# A Nanobody Interface with a Glutaredoxin Domain

The target was a glutaredoxin domain-containing protein, and the sequence shown may be one domain of it. Its binding site combined helical surface with neighboring loops, and the binder was a 121-residue nanobody.

Target sequence: MKKVTVYSQPDCPPCTVVKAFLQEYKVEYEEKDIKKDKRARDELINKYQSYSTPTVVIGEEIVTGFDLEKLRKLLNL

Starting nanobody: QVQLVESGGGLVQAGGSLRLSCAASGFTFSGRTNGWYRQAPGKQRELVAAIFSSGTLYYADFVKGRFTISRGNAKNTVYLQMNSLSVEDTAVYYCATTSYFSILESMFQYWGQGTQVTVSS

Predicted structure:
């Protein structure tokens, strides 16, 4: 199973939708809160070239926003 | 209620400058991302620039250093300084705000009515 990381922030309904989707399909993921963790925010911008939460990293692929169809494809769900 | 009102648009000759302002009411100063979008007739609305709560800035590639976004916290106002304007910059310019760290259009929660910028050759 590929490592899954969710970059999120508090009070973010689209972030909640993505996490609920992953939980429904029992996908394990690490969550990084970009409001509390500056290193996570810098990583999101500099390593993944993303200026958005939620962003889901699956191995070397990313999904920005709450594109559940793309998540489904990349996770073979 | 959050309301956003743009001003500063108008007619300007190519090579000229305009400064757009976006005054906000009903929202708090903390934690928000502010952006400027534009839409030319027959085209999709596109992001021009954004300023995050952290002070991080984002500019679309077509800006090419010509525009500067800034925020005046004391006046609850966001600005877009536009220099070296060309006919291709003609569009309605919208300011928008979101509580999210995001530049995705669908994530912006409140939008202004827009201000027309027309650049003549």
């Amino acid at each position: 199973m590929k490592k899954v990381t969710v970059y999120s922030q508090p009070d973010c309904p689209p972030c909640t939708v993505v996490k609920a989707f992953l939980q429904e399909y029992k996908v394990e993921y690490e969550e990084k809160d970009i409001k509390k963790d500056k290193r996570a925010r810098d990583e999101l911008i500099n390593k993944y070239q993303s200026y958005s939460t939620p962003t889901v990293v699956i191995g070397e692929e990313i999904v920005t926003g709450f594109d559940l169809e793309k998540l489904r494809k990349l996770l073979n769900l | 209620q959050v309301q956003l009102v743009e001003s500063g648009g108008g007619l300007v000759q190519a090579g000229g400058s305009l400064r757009l302002s976006c005054a906000a009411s009903g929202f708090t100063f903390s934690g928000r991302t502010n952006g400027w979008y534009r839409q030319a007739p027959g085209k999709q609305r596109e992001l021009v620039a954004a300023i995050f709560s952290s002070g991080t800035l984002y500019y679309a590639d077509f800006v090419k250093g010509r525009f500067t976004i800034s925020r005046g916290n004391a006046k609850n106002t966001v600005y877009l300084q536009m220099n070296s304007l060309s006919v291709e910059d003609t569009a309605v310019y919208y300011c928008a705000t979101t509580s999210y760290f995001s530049i995705l259009e669908s994530m912006f929660q409140y939008w202004g009515q827009g201000t027309q910028v027309t650049v003549s050759s």

All structures and binding outcomes described here were computed, and none was measured in an assay. Residues are numbered sequentially along each chain, without an antibody numbering scheme.

At the start, the binder's CDR3 loop made most of the contacts, reaching from target Gln9 and Pro14 to Ile45 and Ser52, while CDR2 rested against target Tyr51. Each trial edited the baseline, meaning the best design so far, and was judged against it.

## The CDR3 contacts and the CDR2 edge

Trial 1 combined Tyr100Ser and Ser102Asn. Binder Tyr100 lay against target Gln9, Cys12, Pro13 and Pro14, and binder Ser102 hydrogen-bonded to target Ser52. Predicted binding dropped with these edits. The variant could not be placed reliably on the target. Losing the ring beside the prolines was a plausible cause, although the asparagine may also have contributed.

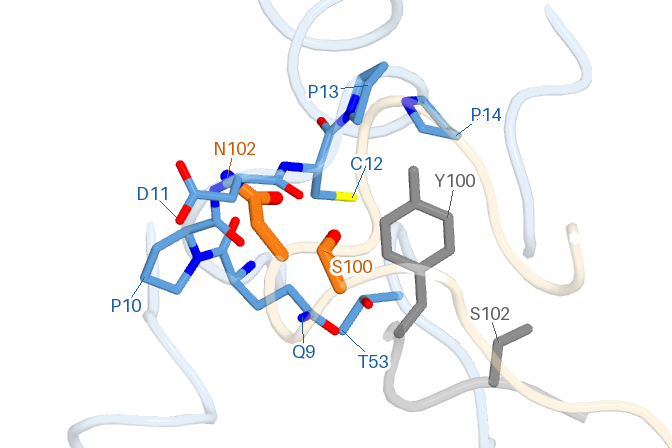
Tyr100Ser and Ser102Asn laid onto the earlier design's pose, with old side chains in gray, new ones in orange and target residues, including Gln9, Pro13 and Thr53, in blue. Throughout, dashed lines are the polar contacts of just the one model drawn; only those that persist from model to model count as bonds in the text.

Trial 2 made the single edit Ser53Tyr, at a CDR2 serine that only grazed target Lys35. The variant was predicted to be about as able to bind as the baseline and was set aside. The tyrosine packed against that lysine, but covering a flexible, charged side chain apparently added little.

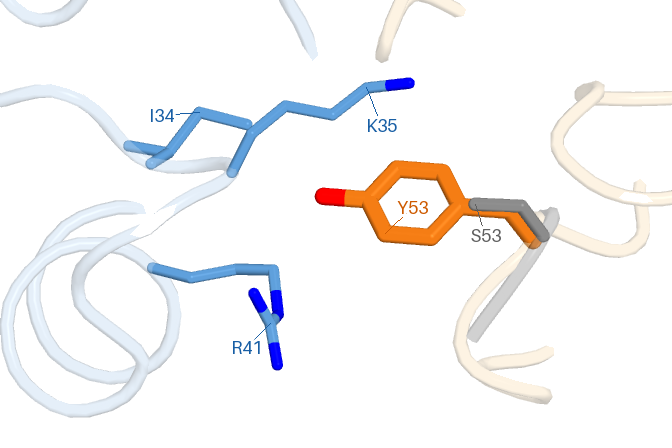
Ser53Tyr beside target Ile34, Lys35 and Arg41.

Trial 3 paired Tyr100Phe with Met107Tyr. Both original residues touched target Pro14, and the tyrosine also met target Gln9, Cys12 and Pro13. The modelled interface was likely worse than the baseline's, and no dependable pose emerged. Either the missing hydroxyl at position 100 or the rigid bulk at 107 could have been responsible.

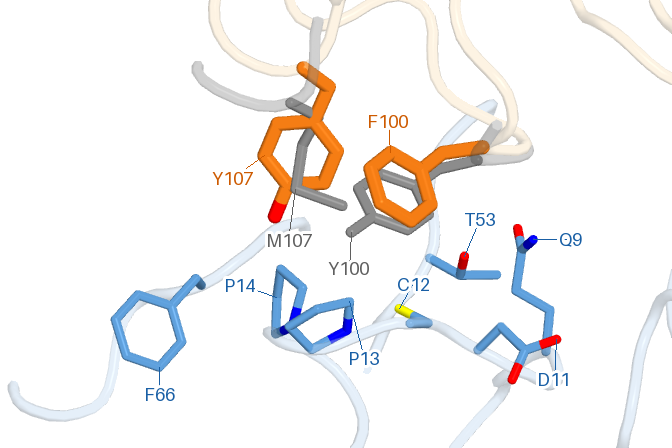
Tyr100Phe and Met107Tyr near target Gln9, Pro13, Pro14 and Phe66.

Trial 4 introduced Phe52Met and Tyr100Asp, replacing one ring that lay on target Tyr51 and another beside the target's two prolines. Compared with the baseline, the variant showed a loss of predicted affinity. Its placement was uncertain, but removing two aromatic surfaces and putting a charge near nonpolar residues probably weakened the packing.

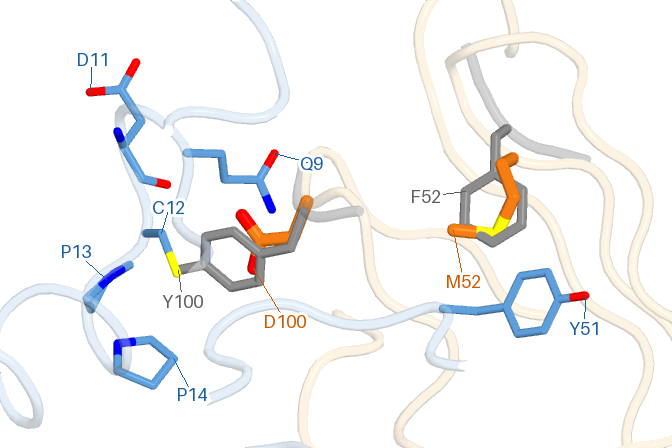
Phe52Met and Tyr100Asp with target Gln9, Pro13, Pro14 and Tyr51.

Trial 5 tested Thr56Tyr, where the binder's threonine made only glancing contact with target Ile45 and Tyr51. The computed effect was unfavorable for binding. No reliable pose was available to explain it, and the starting design remained the baseline.

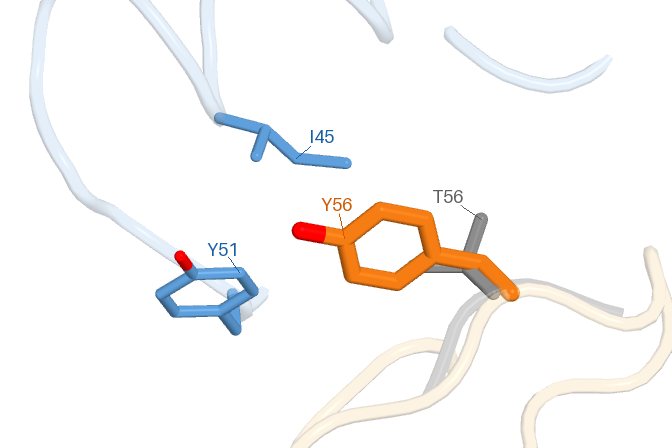
Thr56Tyr next to target Ile45 and Tyr51.

## Around target Arg41 and the CDR3 loop

Trial 6 made the edit Ser54Asp in CDR2, where the serine just reached target Arg41. Predicted binding rose. The aspartate formed a salt bridge with the arginine, so the gain probably came from turning a marginal contact into a pairing of opposite charges. Ser54Asp was carried forward.

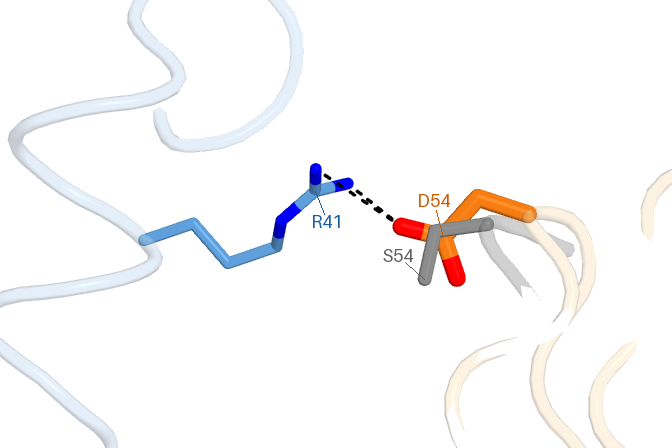
Ser54Asp beside target Arg41.

Trial 7 applied Ser106Asp to a CDR3 residue with no consistent target contact. The edit was expected to leave binding about the same and was not kept. The aspartate merely brushed target Phe66, suggesting that added negative charge had little value without a positive partner.

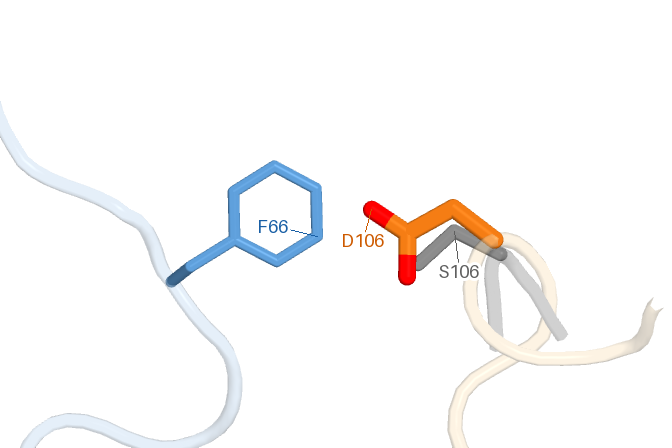
Ser106Asp near target Phe66.

Trial 8 combined Ser53Tyr and Ser102Gly. Binder Ser53 lightly touched target Lys35, while binder Ser102 sat against target Ser52 and hydrogen-bonded to it. The modelled interface was likely better than the baseline's, and both edits were kept.

The binder shifted on the target. Its Tyr53 hydrogen-bonded to target Arg41, and its Gly102 skimmed target Tyr51. Binder Ser99 gained a backbone hydrogen bond to target Lys35, binder Tyr100 bonded to the backbone of target Thr53, and binder Met107 reached target Pro13. In exchange, Tyr100 left target Cys12 and Pro13, and binder Phe101 left target Tyr51. Since Ser53Tyr alone had been neutral, the small, flexible glycine may have permitted this reseating, though that earlier test lacked Asp54.

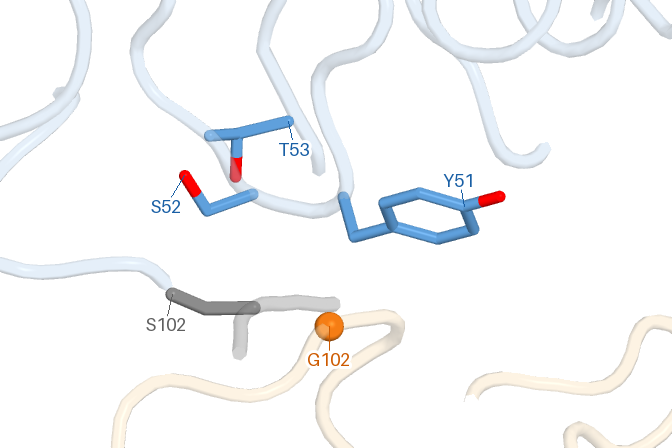
Ser102Gly with target Tyr51, Ser52 and Thr53.

Trial 9 paired Ile103Leu with Leu104Thr. Binder Ile103 packed against target Tyr51 and shared a main-chain hydrogen bond with it, and binder Leu104 rested on target Ser52. The variant showed a large loss of predicted affinity and had no trustworthy pose. Moving the side-chain branch at 103 may have disturbed the backbone pairing, while threonine offered less nonpolar surface at 104.

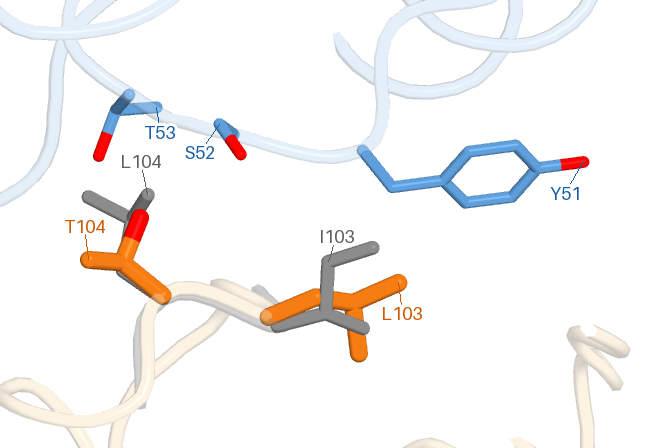
Ile103Leu and Leu104Thr alongside target Tyr51, Ser52 and Thr53.

Trial 10 introduced Tyr53Asp and Phe101Trp. Binder Tyr53 hydrogen-bonded to target Arg41. Binder Phe101 lay among target Ile34, Arg41 and Ile45, with a backbone hydrogen bond to target Gln9. The computed effect was favorable for binding, and this variant became the baseline.

Binder Asp53 formed a second salt bridge to target Arg41. The tryptophan retained the phenylalanine's contacts and extended to target Leu44 and Tyr51, while binder Met107 gained packing against target Pro14. Stronger charge pairing and fuller coverage of the hydrophobic patch were both plausible contributors, but the trial did not separate them.

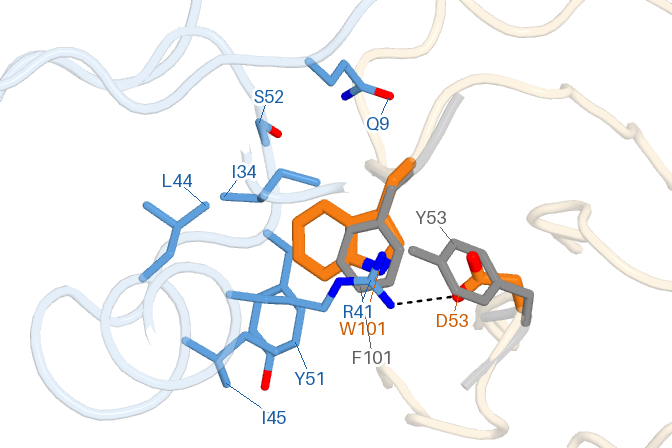
Tyr53Asp and Phe101Trp among target Ile34, Arg41, Leu44, Ile45 and Tyr51.

## The surface at target Ile45 and Tyr51

Trial 11 combined Asp53Tyr and Thr56Met. The aspartate was salt-bridged to target Arg41, and the threonine grazed target Ile45 and Tyr51. Predicted binding fell. The tyrosine lay on target Lys35 and the methionine on target Ile45, while binder Trp101 lost its packing against target Leu44. The new contacts apparently did not repay the loss of that packing and the salt bridge.

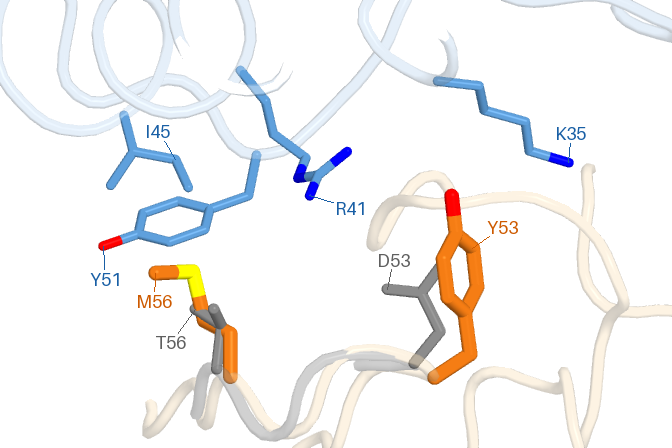
Asp53Tyr and Thr56Met with target Lys35, Arg41, Ile45 and Tyr51.

Trial 12 made the edits Thr56Ile and Tyr58Ile. Binder Thr56 sat at the fringe of target Ile45 and Tyr51, and binder Tyr58 packed against the latter. The variant was predicted to be less able to bind. Both isoleucines kept those contacts, but three others disappeared: binder Asp53 with target Arg41, binder Trp101 with target Leu44, and binder Leu104 with target Ser52. The ring at 58 may therefore have helped to position the wider interface.

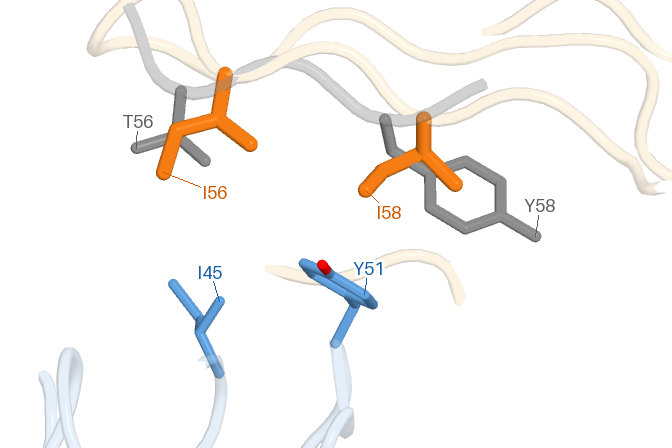
Thr56Ile and Tyr58Ile beside target Ile45 and Tyr51.

Trial 13 applied Thr56Tyr to the current baseline, in which the threonine still only brushed target Ile45 and Tyr51. The modelled interface was likely on a par with the baseline's, and the edit was not retained. The tyrosine packed against both residues, and binder Trp101 gained contact with target Ser52, without evident benefit. The contrast with trial 5 suggested that this edit's effect depended on the surrounding design.

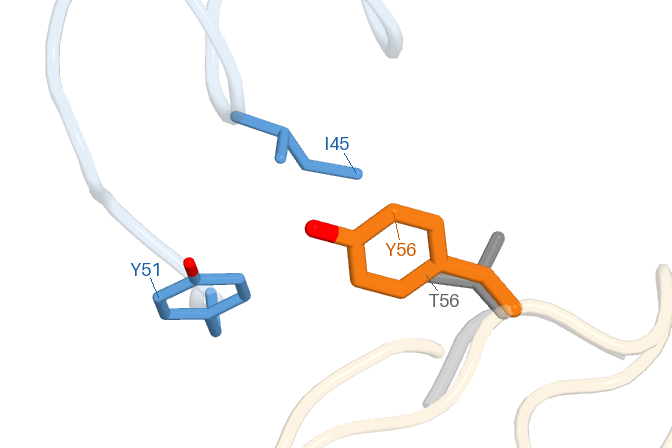
Thr56Tyr with target Ile45 and Tyr51.

Trial 14 paired Tyr58Val with Ile103Thr. Both original side chains lay against target Tyr51, and the isoleucine also paired with its backbone. Relative to the baseline, predicted affinity fell steeply, and no convincing pose was obtained. Shrinking one partner of the target tyrosine while making another polar probably removed much of the packing around it.

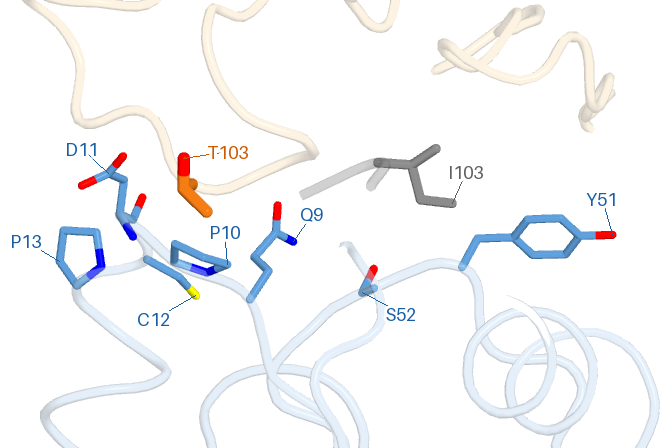
Ile103Thr laid onto the earlier design's pose, with target residues including Tyr51 and Ser52.

Trial 15 introduced Phe52Leu and Leu57Ile. Binder Phe52 rested on target Tyr51, which binder Leu57 scarcely reached. The computed effect was roughly neutral, so the baseline stood. Both new residues touched that tyrosine only lightly, but binder Thr56 now packed against it, and binder Asp53 switched its salt bridge from target Arg41 to Lys35. These adjustments may have offset the lost ring.

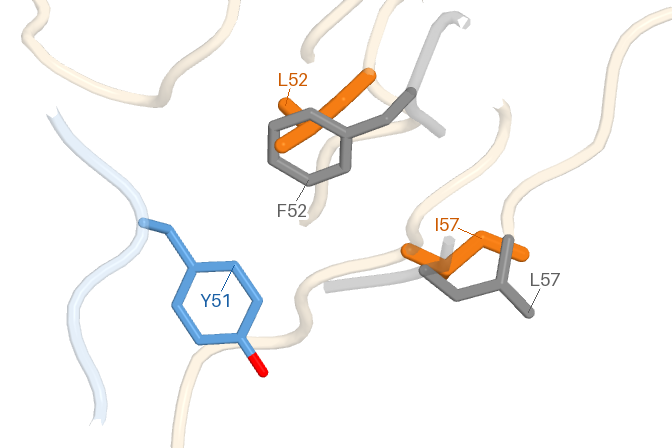
Phe52Leu and Leu57Ile around target Tyr51.

## The CDR3 center and its surroundings

Trial 16 combined Tyr58Ile and Leu104Thr. The tyrosine contacted target Tyr51, and the leucine lay across target Ser52 and Gly65. Predicted binding dropped. The isoleucine still met Tyr51, but the threonine hardly reached Ser52, and binder Met107 lost its packing on target Pro13 and Pro14. This end of CDR3 seemed to have loosened, although either edit could have been the cause.

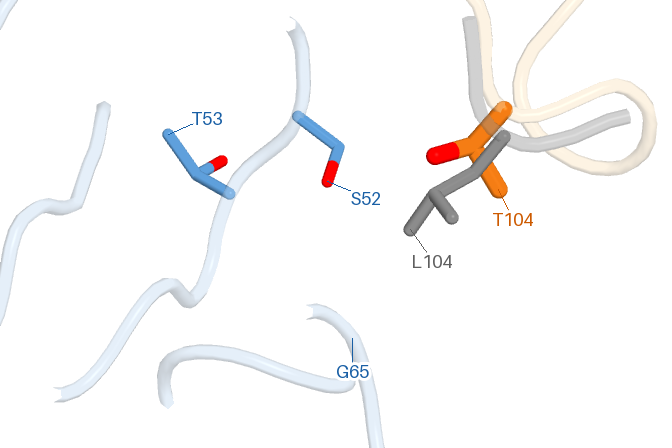
Leu104Thr near target Ser52, Thr53 and Gly65.

Trial 17 made the edits Tyr100Ser and Trp101Glu. Binder Tyr100 touched target Gln9 and Thr53 and bonded to the latter's backbone, while binder Trp101 covered target Ile34, Arg41, Leu44, Ile45 and Tyr51. The variant was predicted to be far less able to bind and could not be positioned with confidence. Two large rings were gone, and glutamate was probably a poor match for a mostly hydrophobic patch, even with an arginine nearby.

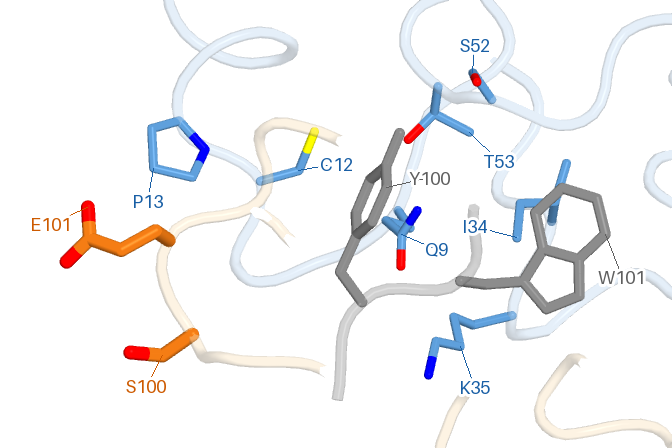
Tyr100Ser and Trp101Glu laid onto the earlier design's pose, near target Gln9, Ile34 and Thr53.

Trial 18 paired Trp101Gln with Gly102Ile. The tryptophan occupied the patch around target Ile45, and the glycine skimmed target Tyr51 and Ser52. The modelled interface was likely far worse than the baseline's. No reliable pose resulted, but glutamine could have underfilled the patch, and isoleucine could have crowded the target loop.

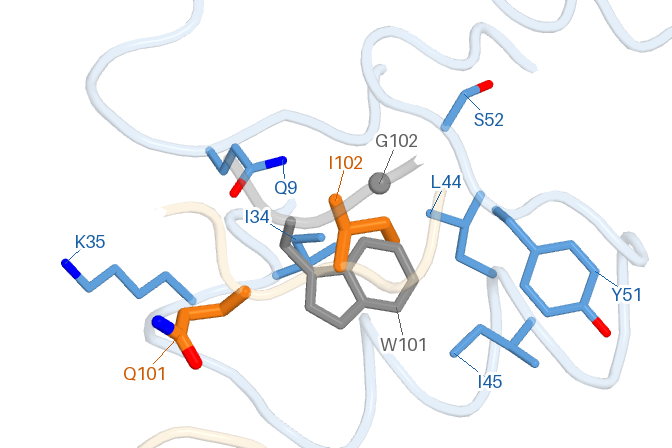
Trp101Gln and Gly102Ile with target Ile34, Leu44, Ile45, Tyr51 and Ser52.

Trial 19 introduced Phe29Leu and Thr56Ile. Binder Phe29, in CDR1, had no lasting target contact, and binder Thr56 grazed target Ile45 and Tyr51. Compared with the baseline, predicted affinity was essentially unchanged, and neither edit was kept. The leucine made no stable contact either, while the isoleucine packed against target Ile45. Extra packing from position 56 again appeared to add little.

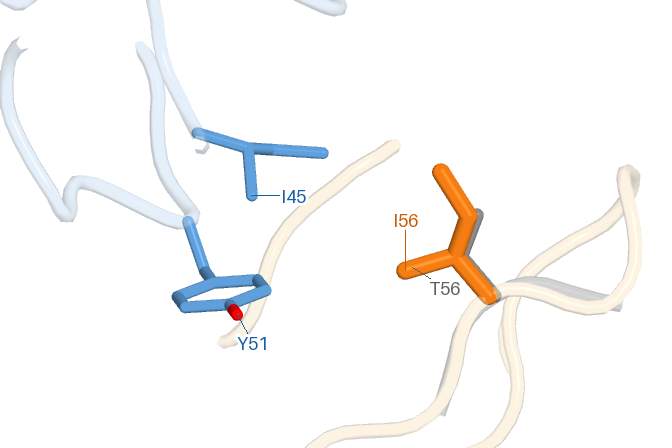
Thr56Ile beside target Ile45 and Tyr51.

## The whole interface

The best design in the series was the variant from trial 10, which differed from the start by Ser53Asp, Ser54Asp, Phe101Trp and Ser102Gly. It ranked far above the start in predicted binding, and its interface was modelled with moderate confidence.

Final nanobody: QVQLVESGGGLVQAGGSLRLSCAASGFTFSGRTNGWYRQAPGKQRELVAAIFDDGTLYYADFVKGRFTISRGNAKNTVYLQMNSLSVEDTAVYYCATTSYWGILESMFQYWGQGTQVTVSS

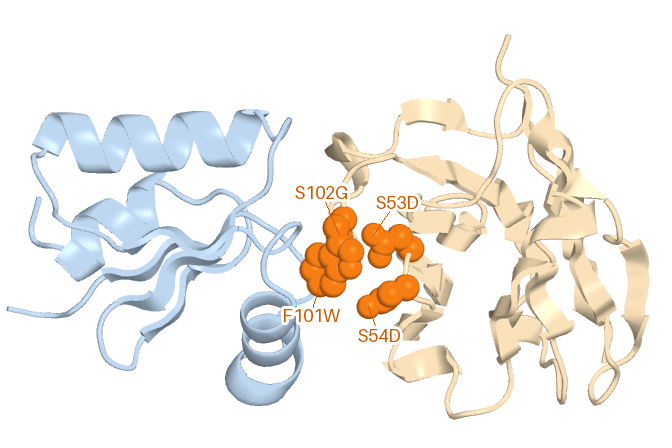
The whole final complex, with the target in pale blue, the binder in pale orange and the side chains that differ from the start as orange spheres.

The predictions favored a large aromatic residue at binder position 101, covering target Ile34, Leu44 and Ile45, together with aspartates at binder positions 53 and 54 facing target Arg41. Glycine was favored at 102, next to the target loop. Of the retained edits, only Ser54Asp showed its predicted benefit in isolation.

Around this center, the predictions favored keeping binder Tyr58 and Ile103 against target Tyr51, binder Tyr100 against target Gln9 and Thr53, binder Leu104 against target Ser52 and Gly65, and binder Met107 on the target's two prolines. The evidence for these positions came from paired edits. Extra bulk at binder position 56 and an unpaired charge at 106 brought no expected gain. The changes to avoid were those that accompanied the largest predicted losses: replacing the rings at 100 and 101 with small or polar side chains, putting a bulky residue at 102, and reshaping Ile103 while trimming position 58 or 104.